# Designing a minibinder against a Tll0287-like domain

The target is a Tll0287-like domain-containing protein from Alteromonadaceae.

Target sequence: MKTVLVGLVAGGLLFCPYAPATNTAQLKADAQAKVQTFAKTLKGELLTAINQGGLVNAIDVCNLKAPAIAAQLSTDGWSVKRTALRVRNPANAPDDWERNVLDYFSATMAKQPATPSIQATSVDAAPFRYMQTIKTGQMCLACHGSNVSADVQAALTKRYPQDQATGFKLGDLRGAFSLQYEGPR

Starting binder: MPRLLAVSAETEDGRRKLIFTFQDPDGDTYEIEIELPEDQRSYPEEFLRFLSEYFGVPFERLLEVVRRA

All structures and binding effects described here are predicted by computation, and none is measured.

1. The swap T29Q, in the binder's third strand, leaves predicted binding essentially unchanged. Threonine packs against target V123 and shares a backbone hydrogen bond with it. Glutamine gives up the packing but keeps the bond, which suggests that threonine's side chain adds little. The starting design remains the parent, the best design so far and the basis for the next variant.

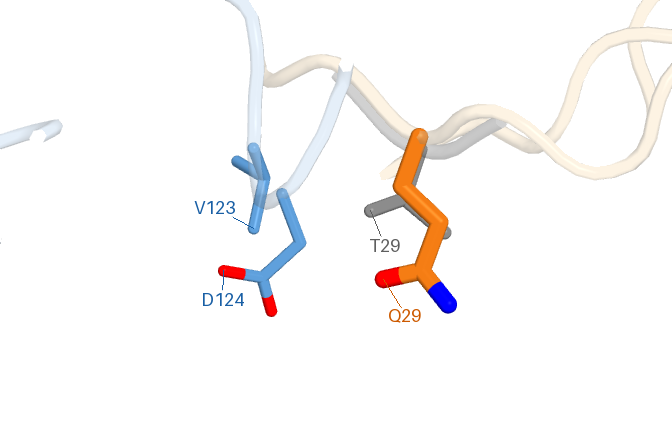
T29Q is shown with the old side chain in gray, the new one in orange, and target V123 and D124 in blue. Dashes in these pictures mark polar contacts in a single prediction; the text follows the consensus of the predictions, so the two can differ.

2. Combining I32L in the third strand with F55R in the first helix gives a poorer predicted binder. Leucine contacts target Y104 and A120 as isoleucine does, but arginine only grazes Y104, against which phenylalanine packs. Replacing a ring with a charged chain beside this tyrosine is a plausible cause, although neither swap is tested alone.

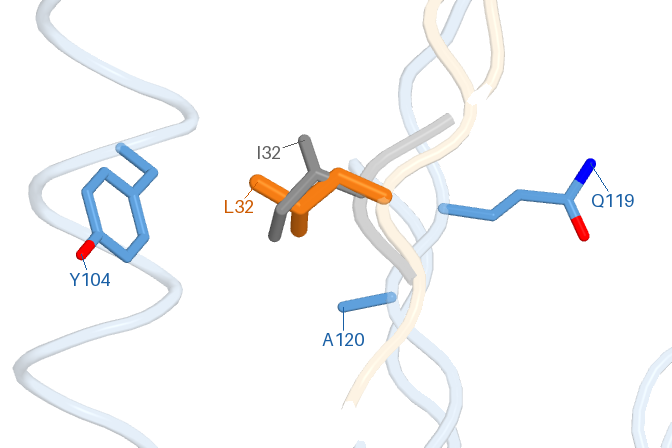
I32L is shown near target Y104, Q119 and A120, with the old binder laid onto the new pose.

3. Together, P37I and F50M bring a large predicted loss. In the parent, the loop residue P37 rests against target A114 and P116, while F50 in the first helix lies across target A107, T108 and K111. The variant cannot be placed reliably on the target, so its contacts are unknown and the loss cannot be divided between the swaps.

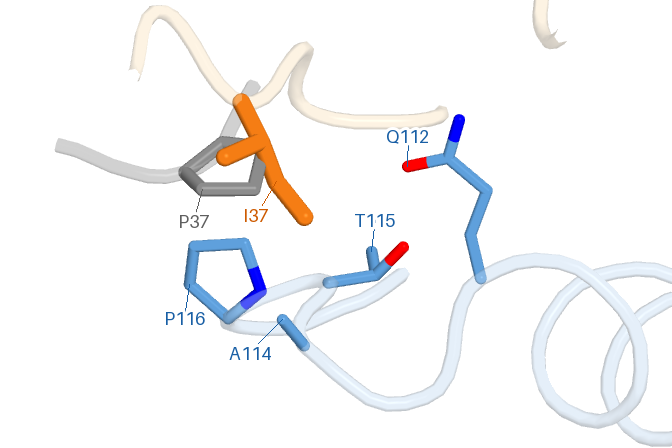
P37I is shown with target Q112, A114, T115 and P116.

4. On its own, P37M is expected to hurt badly. Methionine still reaches target A114 and P116, so the local contacts do not explain the result. Elsewhere, binder E46 loses its packing and salt bridge with target K111. Proline restricts backbone motion, and it may hold this loop in a shape that positions the following helix.

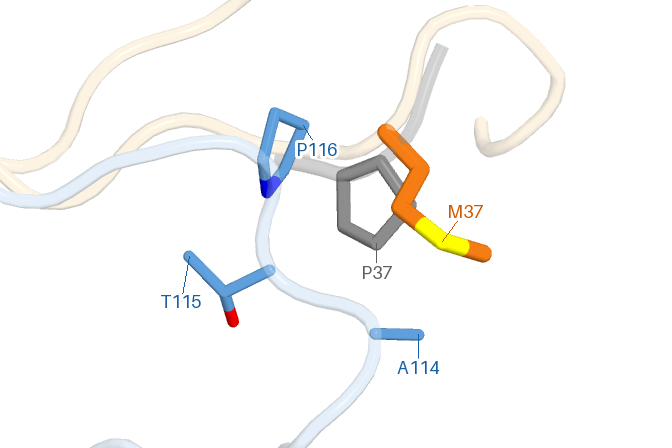
P37M appears beside target A114, T115 and P116.

5. With I32A, P37D, F47Y and L51Q, the modelled interface deteriorates. The smaller A32 keeps target Y104 but loses A120, and D37 only brushes target P116. In the binder's helix, Y47 retains target T108 and Q112 but loses K111, while Q51 gains packing and a hydrogen bond with target Y104. The binder also shifts, bringing its D24 against target N100. The new polar contacts apparently fail to offset the lost packing, but no single swap can be blamed.

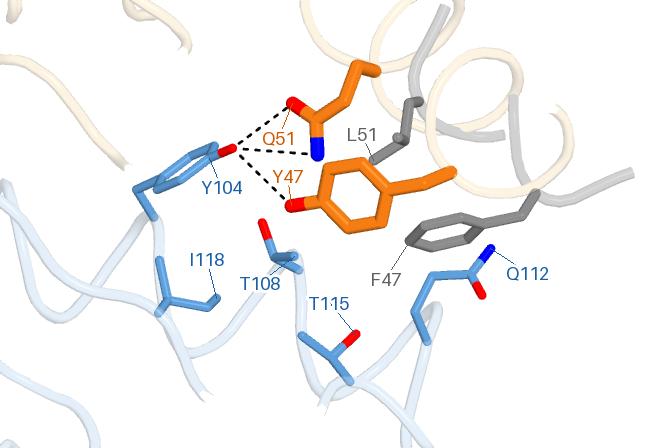
F47Y and L51Q are shown with target Y104, T108, Q112, T115 and I118, with the old binder superimposed on the new pose.

6. The F50V variant is a far poorer predicted binder, and its position on the target is uncertain. Valine is probably too short to replace a ring that spans target A107, T108 and K111. Its branching close to the backbone also makes it less suited to a helix.

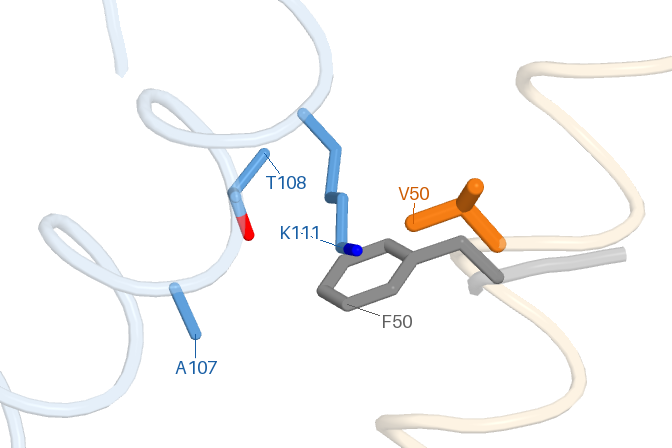
F50V is shown with target A107, T108 and K111.

7. F47L, in the same helix, produces a predicted loss. Phenylalanine touches target T108, K111 and Q112, whereas leucine keeps only Q112. The neighboring binder residue E46 also loses its packing and salt bridge with K111. Hydrophobic character alone seems insufficient here, and the breadth of the ring probably matters.

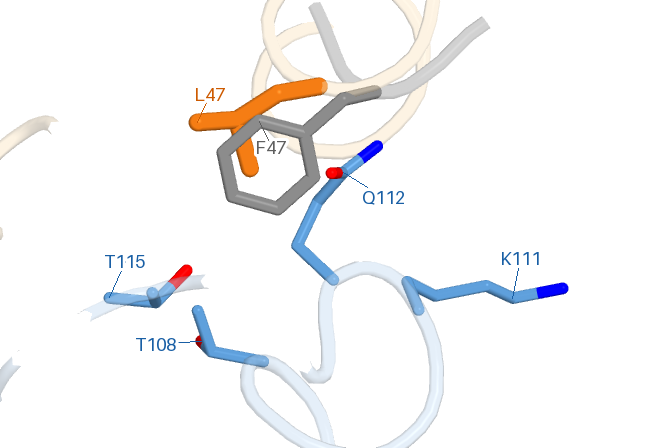
F47L appears with target T108, K111, Q112 and T115.

8. The pair E35W and E46Q is expected to hurt severely. In the parent's third strand, E35 packs against target P116 and hydrogen bonds with target S117, while binder E46 pairs with the positive charge of target K111. Tryptophan adds bulk and glutamine cannot form a salt bridge, so either could contribute. With no dependable model of the bound variant, the cause stays open.

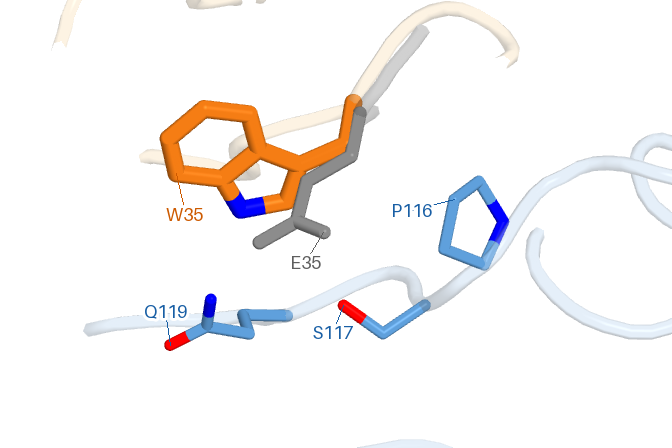
E35W is shown near target P116, S117 and Q119, with the variant laid onto the earlier design's pose.

9. T29V yields a predicted gain. Valine keeps threonine's packing and backbone hydrogen bond with target V123 and extends both kinds of contact to target D124. It has the same branched shape, which suits a strand, but carries a methyl in place of the hydroxyl. Since glutamine makes no difference here, a compact nonpolar side chain appears to be the useful feature. This variant becomes the parent.

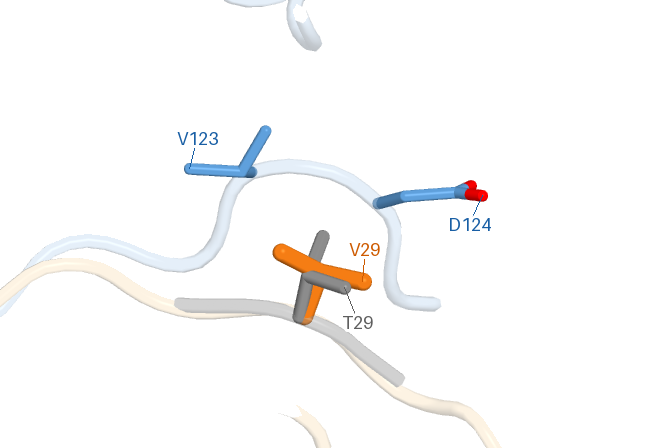
T29V is shown beside target V123 and D124, with the old binder laid onto the new pose.

10. With F22L in the second strand and Y30F in the third, the modelled interface improves. Binder F22 has no consistent target contact and Y30 only skims the surface, but both replacements pack against target Y104, as binder P2 now does too. Trimming these side chains may let a nonpolar cluster settle around the tyrosine, although their separate contributions are unknown. The gain comes even though binder V29 loses its contacts with target D124. Both swaps are carried forward.

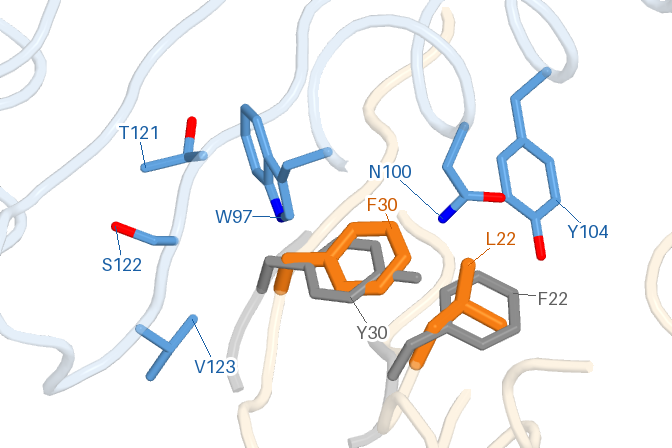
Y30F and F22L are shown with target W97, N100, Y104, T121, S122 and V123.

11. Adding D26R and E31D is expected to make little difference. The loop residue D26 has no lasting target contact, and arginine merely grazes target W97. In the strand, D31 preserves the backbone bond to target T121 and the packing against V123. Binder V29 regains target D124 while binder F30 loses target Y104, changes that may cancel. Neither swap is kept.

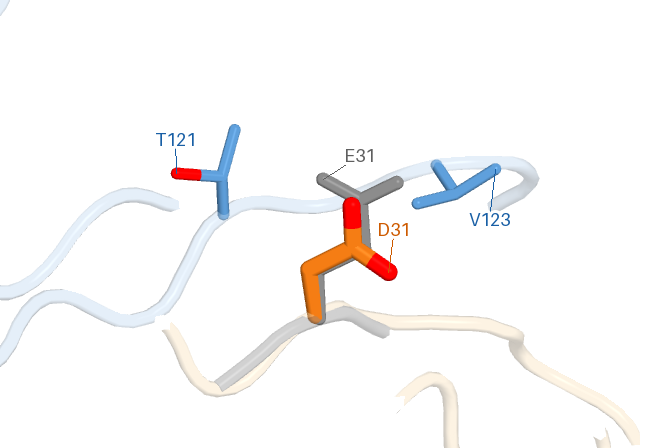
E31D appears beside target T121 and V123.

12. F50L causes a large predicted loss. Leucine keeps target K111 but no longer reaches A107. Other contacts go too, including that of binder P37 with target A114 and a hydrogen bond from binder E35 to target S117. Leucine suits helices well, so this result and F50V together point to the missing ring, more than helix preference, as the likely problem.

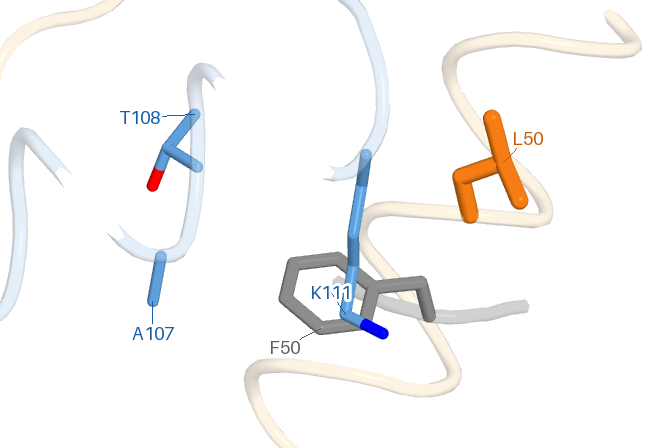
F50L is shown with target A107, T108 and K111.

13. The variant carrying F30I, E33G, F50L and Y54F is a much poorer predicted binder. In the strand, I30 contacts target W97 in place of Y104, and G33 keeps its backbone bond to target Q119 but loses the salt bridge to target K28. In the helix, L50 moves to target Q112, and F54 trades target Y104 for T108 and K111. F50L alone gives a large predicted loss, so this variant says little about the other swaps.

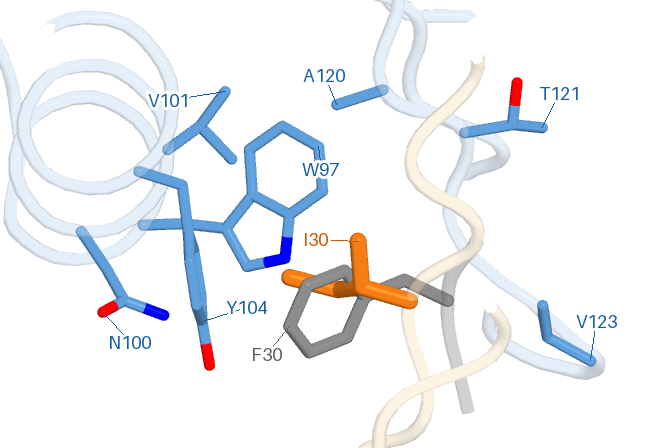
F30I is shown among target W97, N100, V101, Y104, A120, T121 and V123.

14. Taken together, P2N, E33F, E38P and F55Y are expected to help. Binder N2 and Y55 both preserve packing against target Y104 while adding hydrogen bonds, N2 to target N100 and Y104, and Y55 to target T108. Binder F33 gives up the salt bridge with target K28 and instead lies against K28, Q119 and T121, while binder E12 takes over the charge pairing. Binder P38 only brushes target P116, though it may stiffen its loop. Broader packing and added hydrogen bonds could both contribute, but no swap is isolated. All four pass into the new parent.

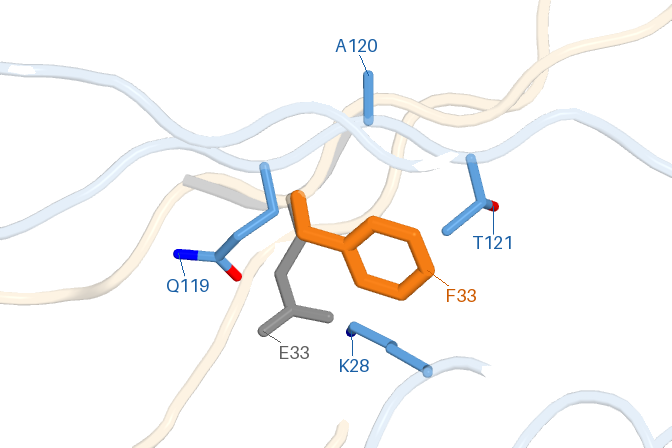
E33F appears with target K28, Q119, A120 and T121.

15. With F30Y, P37Q, P38E and L51V, the modelled interface deteriorates sharply. Binder Y30 leaves target Y104 for W97, N100 and V101, forming a hydrogen bond with N100. Binder Q37 makes only glancing contact where proline packs against target P116, and E38 and V51 lose the faint contacts of their predecessors. Given the P37M result, removing P37 is a reasonable suspect, although the other swaps may share the responsibility. The parent is retained.

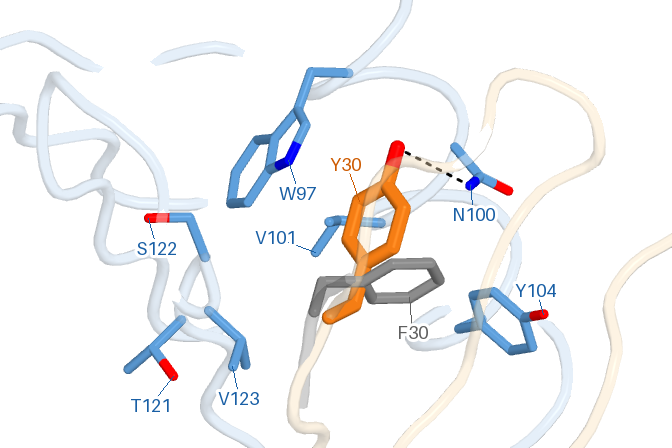
F30Y is shown with target W97, N100, V101, Y104, T121, S122 and V123.

The best design overall is variant 14, a far better predicted binder than the starting design, with a confidently modelled interface. It carries P2N, F22L, T29V, Y30F, E33F, E38P and F55Y.

Final binder: MNRLLAVSAETEDGRRKLIFTLQDPDGDVFEIFIELPPDQRSYPEEFLRFLSEYYGVPFERLLEVVRRA

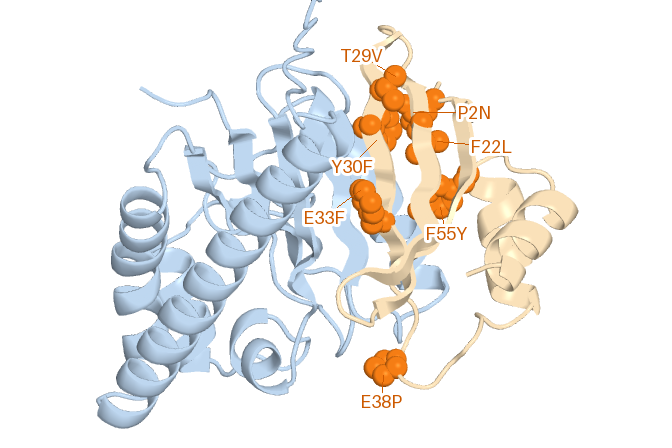
The whole final complex is shown with the target in pale blue, the binder in pale orange, and side chains that differ from the start as orange spheres.

Against this target, the predictions favor a binder that pairs one strand with the target's strand and lays a helix against the target's helix. Binder positions 29, 31, 33 and 35 make backbone hydrogen bonds with target V123, T121, Q119 and S117, respectively. Valine is the best of the residues tried at 29, position 31 appears to accept either acidic residue, and phenylalanine fits at 33 as part of a combined change.

Around target Y104, the predictions favor nonpolar packing from binder L22, F30 and I32, joined by the rings of Y54 and Y55, with hydrogen bonds from N2 and Y55. Support for this arrangement comes from grouped swaps. Single swaps give firmer support to phenylalanine at binder positions 47 and 50, covering the target helix face from A107 toward Q112, and to proline at 37, beside target P116.

The clearest changes to avoid are replacing either of those phenylalanines with an aliphatic side chain and removing P37. With less certainty, the predictions also disfavor arginine at binder position 55 and the combination of tryptophan at 35 with loss of the negative charge at 46.